Designing an antibody against a plasmid stabilization protein from Acidicapsa dinghuensis

A helical surface that mixes leucines with glutamates and arginines poses an awkward chemical problem. Covering the nonpolar side chains is favorable, but it also strips water from their charged neighbors, which then need new polar partners. The target here, a plasmid stabilization system protein from Acidicapsa dinghuensis, offers such a surface, and the binder is an antibody Fv.

Target sequence: MRIRWLRQALRTLDEEATYIAADDKTAARLVVGRILEAVERLSEQPGAGRPGRVPGTRELVVRNTRYILPYRVRGDTIEILRVFHASRRPPKRW

Starting heavy and light variable domains: VH: QVQLVESGGGVVKPGGSLRVSCVVSGFTLDYDRMHWVRQAPGKGLEWVSSINQDGDYKNYAESVKGRFTISRDNAKNSLYLQMNSLRAEDTAVYYCARVGFLEIRIMVLDPWGQGTLVTVSS VL: QAVVTQPPSVSGAPGQRVIISCTGSGSDIGDGYDVHWYQQLPGTAPKLLIYGDNKRPSGVPDRFSGSKSGTSASLAITGLQAEDEADYYCQSNESFTTAVFGGGTKLTVL

A model of the two together, with the target as the first chain:
Amino acid sequence: MRIRWLRQALRTLDEEATYIAADDKTAARLVVGRILEAVERLSEQPGAGRPGRVPGTRELVVRNTRYILPYRVRGDTIEILRVFHASRRPPKRW
Amino acid sequence: QVQLVESGGGVVKPGGSLRVSCVVSGFTLDYDRMHWVRQAPGKGLEWVSSINQDGDYKNYAESVKGRFTISRDNAKNSLYLQMNSLRAEDTAVYYCARVGFLEIRIMVLDPWGQGTLVTVSS
Amino acid sequence: QAVVTQPPSVSGAPGQRVIISCTGSGSDIGDGYDVHWYQQLPGTAPKLLIYGDNKRPSGVPDRFSGSKSGTSASLAITGLQAEDEADYYCQSNESFTTAVFGGGTKLTVL
């Protein structure tokens, strides 16, 4: 399946990577790599995430990180909605 | 000084096999995704393969799937490309490259090695 | 399949401005992937020139600039110098783990 990163998802990826890199650039590269790998694997198995807290969405837990990827399937496309740190309070909608 | 040095290139007959290597220095390989990119003589750059930090997620260009295998040995700071069933069109300089710059979290390749030439010829 | 297209050659006189285009198919540049640019001097490995659409690494002169709009990206070189004569490649992605290179542009300084 095709992956589409929504603009806000790219923004949150950038923000999280910048936040981590302020303390540890190597850790930031590792975490970003795991997030990108998880999205690639998701294109092969679109149902790998759990049912999301927002109706019509799913959530993928990124292994060996504290990040969750809310996403939705639209036709032949998986839309990545956010890069979200599990310790933060989730919004009412993505 | 961050450096990547490829080796193992040479002349091989069609149908043959060859392994090229890339040794890194100035950083530890453990945290970096790595790529192979090739360039046929007088031609452009062609992406070949990528591998994640742990070596358990690998990707290949369609032109090399089933024939090439990327691998890494983090303890030796080494990246490998095993090339089997070689064809004339695989003749190229083979570069290893690191995914670089944390401000760009995706697929920028920096630095690159100097390359190693693989020639597939009868 | 992702295809990224560059003009095969461009030329300019010293001091002039040249633009090298990089156009994707929409499953690459148009899907929000960043564009990177590499300079390859004859007989050498590619060197990172522009990353993240428009950012210069340390040591790259500010006469090199990048931009992106829609499915197209551009490298602009102002104040053209003889040493700028090289091949230039754009890079995008088919996925975050698979790269796509343009065919390359040979820049000739007249």

All structures and binding outcomes here come from computation, and none has been measured. Residues are numbered sequentially along each chain, not by an antibody convention. Each round mutates the parent, meaning the best design so far, and is compared with it. The model cannot place the starting antibody on the target with confidence.

1. Heavy Y57S/light S95V removes an aromatic ring from CDR-H2 and a hydroxyl from CDR-L3. Neither original residue has contacts that can be trusted. The pair is predicted to be deleterious and is dropped. The pose remains uncertain, so the loss has no structural explanation.

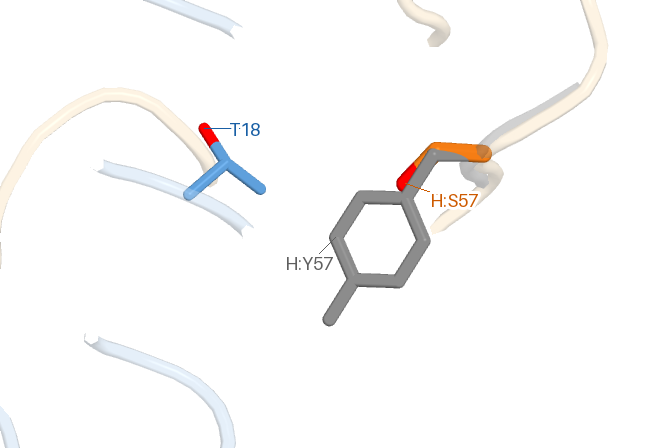
Heavy Y57S near target T18, with the parent overlaid on the new pose; old side chains are gray, new ones orange and target residues blue. Dashes in these pictures mark polar contacts in a single prediction; a bond that most other predictions lack is treated as absent in the text.

2. Heavy R105Y/light G26E replaces a CDR-H3 arginine and a CDR-L1 glycine, both without known partners. The variant is inferior by the score and still lacks a reliable pose. Both mutations lower the net charge, but their effects cannot be separated.

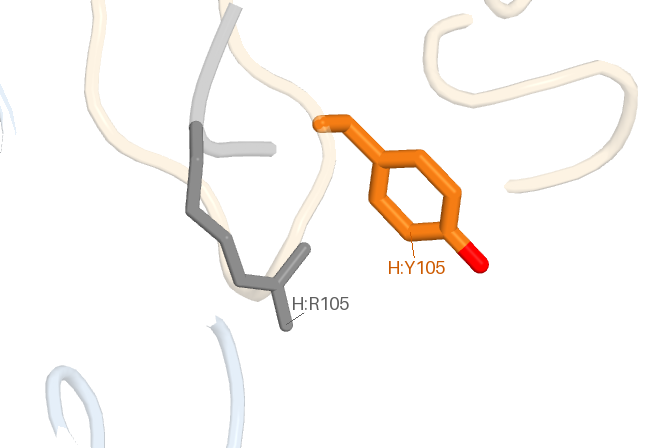
Heavy R105Y with the parent overlaid on the new pose, and no target residue near enough to draw.

3. Heavy R105M changes the same arginine alone, keeping a long, flexible side chain without the charge. It is predicted to be harmful. No dependable contacts emerge, though the result suggests that length alone does not substitute for arginine.

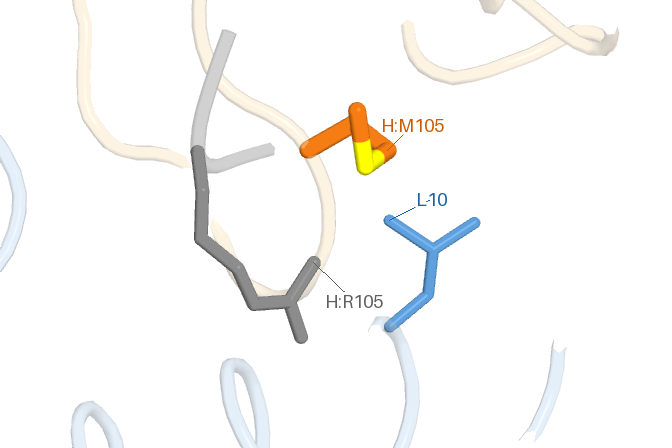
Heavy R105M near target L10, with the parent superposed on the new pose.

4. Heavy N52D/D54Q moves a negative charge within CDR-H2, between two residues whose partners are undefined. The prediction is that this is damaging. Net charge is unchanged, so the placement of the polar groups may matter, but the complex is too uncertain to show how.

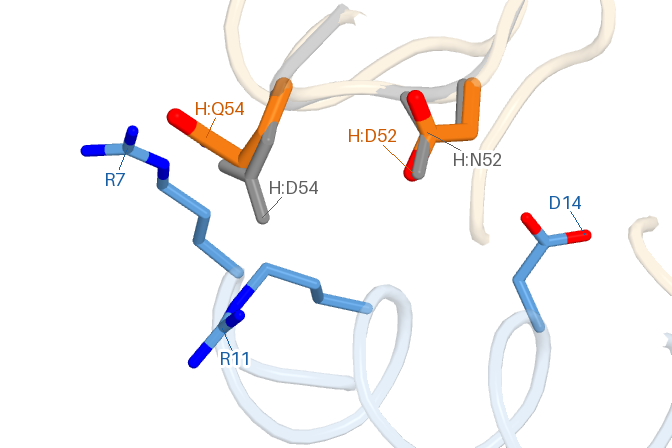
Heavy N52D/D54Q near target R7, R11 and D14, with the parent overlaid on the new pose.

5. Heavy Y57T trades the tyrosine, still without an assigned contact, for a small branched alcohol. By the score it is inferior, and the pose stays unresolved. Threonine keeps a hydroxyl, so the ring or its reach may be what is missed.

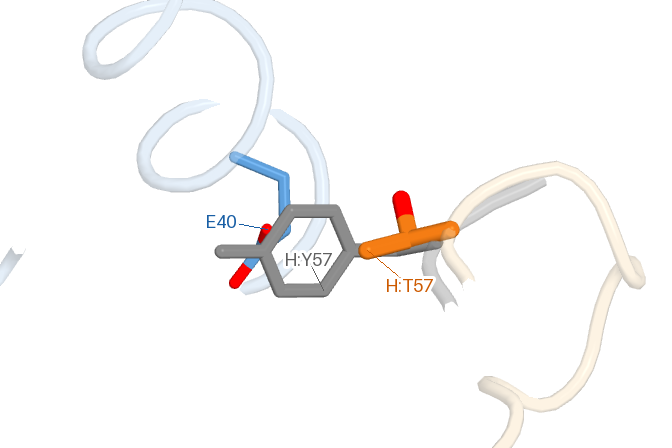
Heavy Y57T and target E40, with the parent superposed on the new pose.

6. Heavy Y57R/R105Y exchanges the tyrosine and the arginine, neither reliably placed against the target. The swap is predicted to be deleterious and yields no credible pose. Composition is preserved, which suggests that these side chains are not interchangeable.

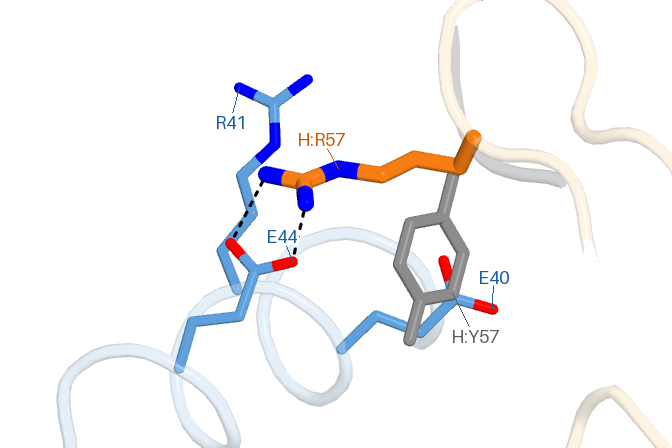
Heavy Y57R beside target E40, R41 and E44, with the parent overlaid on the new pose.

7. Heavy Y57N/light S27I puts a short amide in CDR-H2 and a nonpolar side chain in CDR-L1, replacing residues with no established contacts. The combination is predicted to be harmful. Docking remains ambiguous; losing the tyrosine may contribute, but so may the isoleucine.

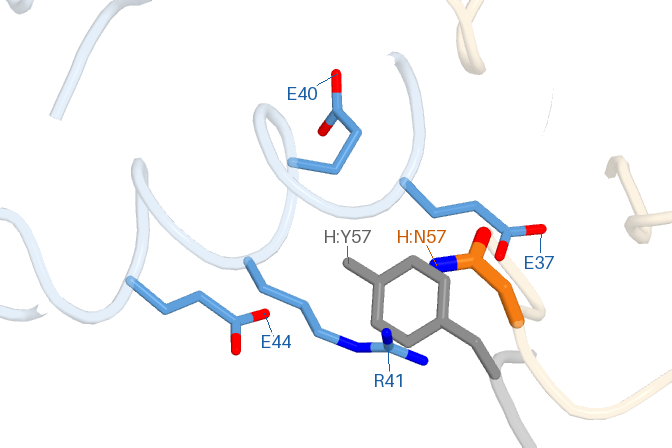
Heavy Y57N with target E37, E40, R41 and E44.

8. Heavy L102F/R105T enlarges one CDR-H3 side chain and shortens another, again with no known contacts to lose. The design is inferior by the score. Its position on the target is too doubtful to say why.

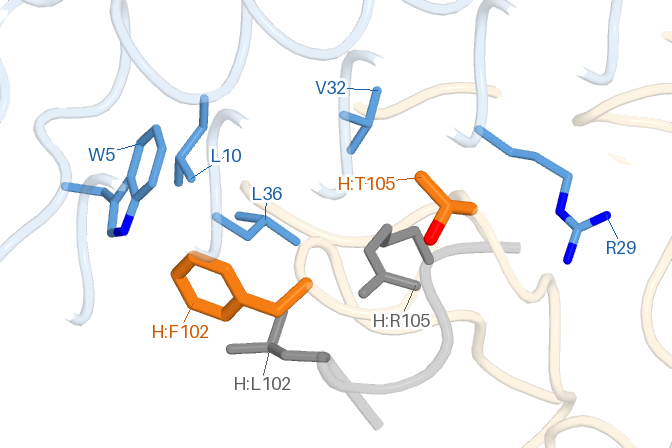
Heavy L102F/R105T among target W5, L10, R29, V32 and L36, with the parent superposed on the new pose.

9. Heavy L102T makes that leucine, whose partners are unknown, smaller and more polar. This is predicted to be damaging. The leucine might support the loop or offer nonpolar surface, but there is no reliable pose to test either idea.

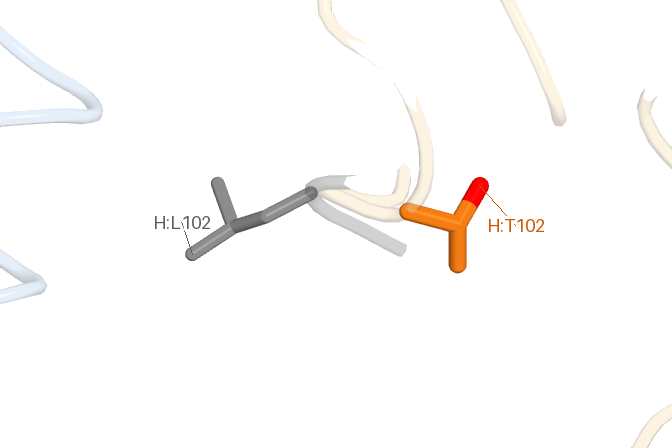
Heavy L102T with the parent overlaid on the new pose, and no target residue within drawing range.

10. Heavy N52D/L102R introduces opposite charges at two neutral positions with no defined contacts. The pair is predicted to be deleterious, and the starting design remains the parent. The unsettled pose offers no explanation.

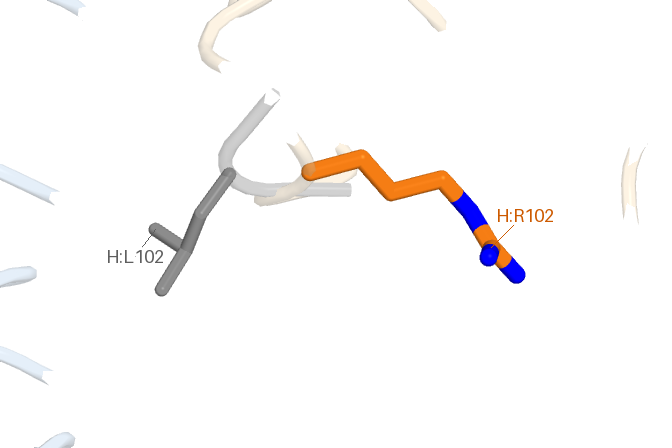
Heavy L102R with the parent superposed on the new pose, and no target residue close enough to show.

11. Light T97S removes one methyl group from a CDR-L3 threonine with no trustworthy contacts. It is predicted to be beneficial, and this variant becomes the parent. The antibody now has a confident pose, in which light S97 hydrogen-bonds to target E40 through both backbone and side chain. A plausible reading is that the unbranched serine lets the loop settle around the carboxylate more easily.

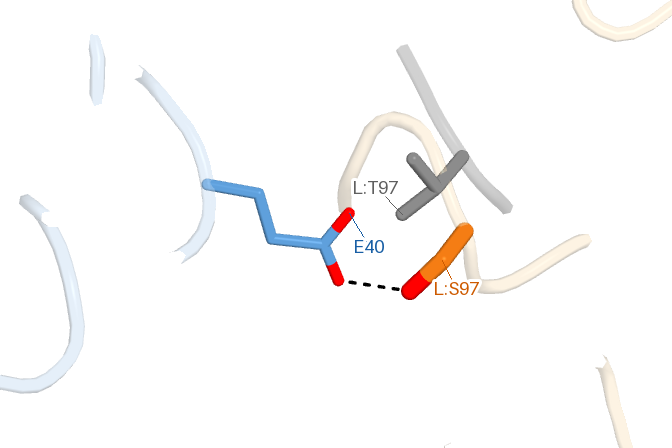
Light T97S with target E40.

12. Heavy G100L/light D34G adds bulk to CDR-H3 and removes an acid from CDR-L1. Heavy G100 only grazes target R29, and light D34 has no persistent target contact. The pair is predicted to be strongly advantageous and is carried forward. Neither new residue holds a steady contact, so the effect appears indirect. Heavy R33 now packs against target E37, and heavy R105 against target L36. Target R29 loses its salt bridge to heavy D32, but also escapes the nearby positive charge of heavy R98. The loops probably sit differently on the helix, though neither mutation can be credited alone.

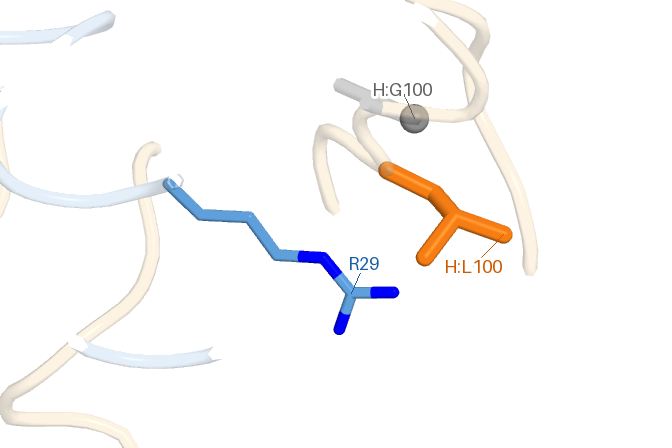
Heavy G100L with target R29.

13. Heavy Y31D/light T98R changes a CDR-H1 tyrosine that rests on target L30 and a CDR-L3 threonine with no lasting contact. The variant is superior by the score and becomes the parent. Heavy D31 still packs on target L30, so that contact does not require a ring. Light R98 brushes target E40, and light S95 gains packing against the same glutamate. Extra positive charge near that acid may help, but no salt bridge appears, and the two mutations are not tested separately.

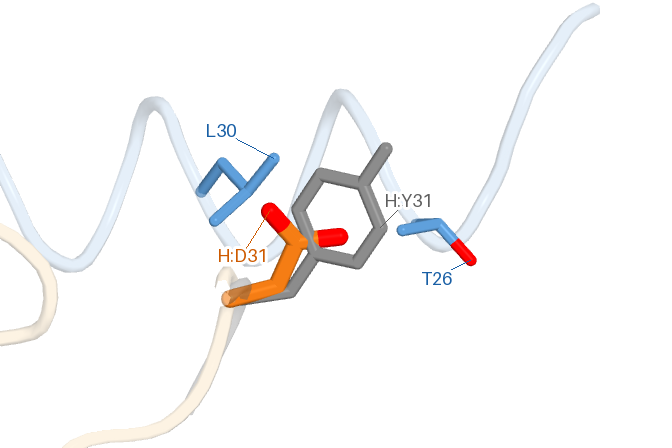
Heavy Y31D with target T26 and L30.

14. Heavy I104P replaces a CDR-H3 isoleucine that lies against target L13, D14 and A17. The mutation is predicted to be harmful and is not kept. Proline retains only the contact with target L13, and light S95 loses its packing on target E40. The compact ring probably covers too little of this helix, and its backbone constraint may also shift the fit.

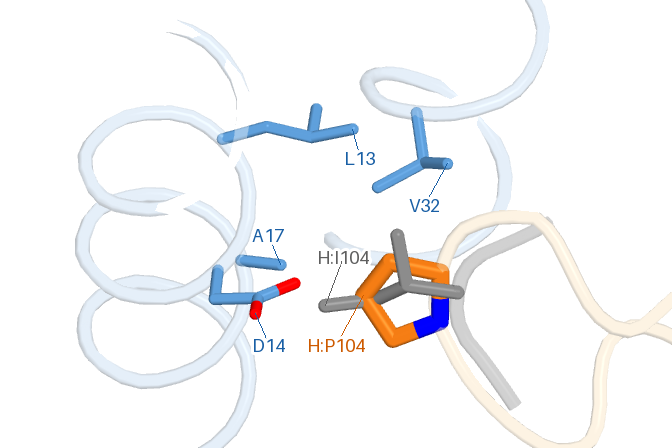
Heavy I104P with target L13, D14, A17 and V32.

15. Light F96D replaces a CDR-L3 phenylalanine that packs on target G33, L36, E37 and E40 and makes a backbone hydrogen bond to that last residue. The change is predicted to be severely damaging and is discarded. Aspartate loses these contacts and sets a negative charge beside target E40. Heavy R33 also loses its packing and salt bridge with target E37, and heavy Y57 its hydrogen bond to target E40. Lost nonpolar cover and charge repulsion together probably disturb both chains.

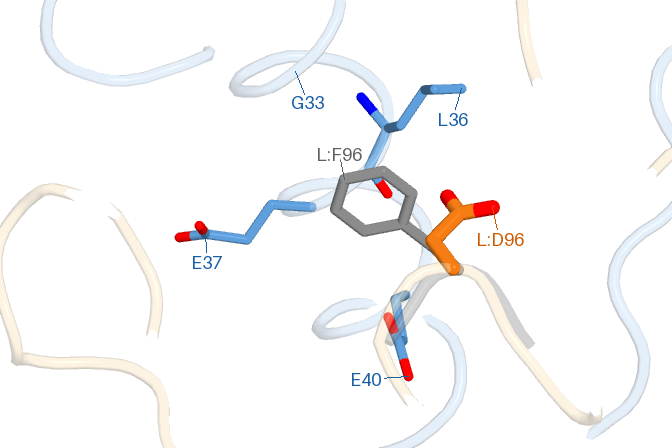
Light F96D with target G33, L36, E37 and E40.

The best design is the one from round 13, carrying heavy Y31D/G100L and light D34G/T97S/T98R. It is far superior to the start by the score, and its interface is modelled with confidence.

Final sequences: VH: QVQLVESGGGVVKPGGSLRVSCVVSGFTLDDDRMHWVRQAPGKGLEWVSSINQDGDYKNYAESVKGRFTISRDNAKNSLYLQMNSLRAEDTAVYYCARVLFLEIRIMVLDPWGQGTLVTVSS VL: QAVVTQPPSVSGAPGQRVIISCTGSGSDIGDGYGVHWYQQLPGTAPKLLIYGDNKRPSGVPDRFSGSKSGTSASLAITGLQAEDEADYYCQSNESFSRAVFGGGTKLTVL

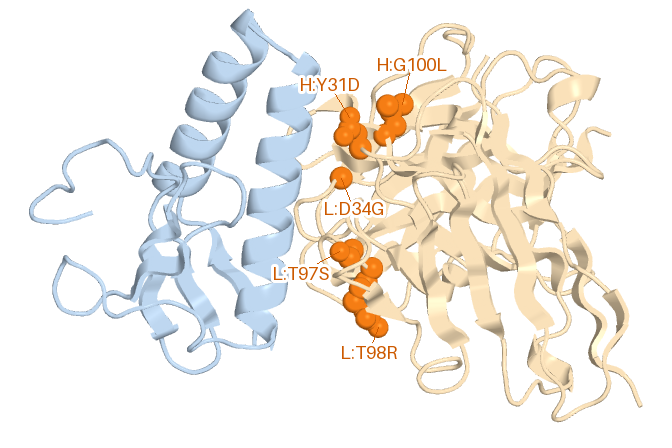
The final complex, with the target pale blue, the binder pale orange and side chains that differ from the start as orange spheres.

The predictions favor a binder that covers the target's nonpolar patches while supplying partners for its glutamates. Light F96 provides an aromatic face over target G33 and L36, and heavy F101 covers target R29, V32 and G33. Heavy I104 extends a branched nonpolar side chain to target L13, D14 and A17, while the long side chain of heavy R105 lies on target L10 and L36.

On the polar side, target E40 takes hydrogen bonds from light S95, the light F96 backbone, light S97 and heavy Y57, whose reach also includes target E44. Small hydroxyl side chains suit this part of CDR-L3, with serine favored over threonine at light 97. Target E37 pairs with the positive charge of heavy R33 and the amide of heavy N52. Heavy D56 forms salt bridges with target R41 and R63, despite lying near target E37.

The predictions argue most strongly against an acid at light 96, and also against proline at heavy 104. Every variant that replaces heavy N52, Y57, L102 or R105 also fares worse, but that evidence is weaker, since it comes from uncertain poses and often from paired mutations. Positions without steady target contact, such as heavy 100 and light 34, deserve attention too, because changing them together is predicted to improve how the rest of the binder fits.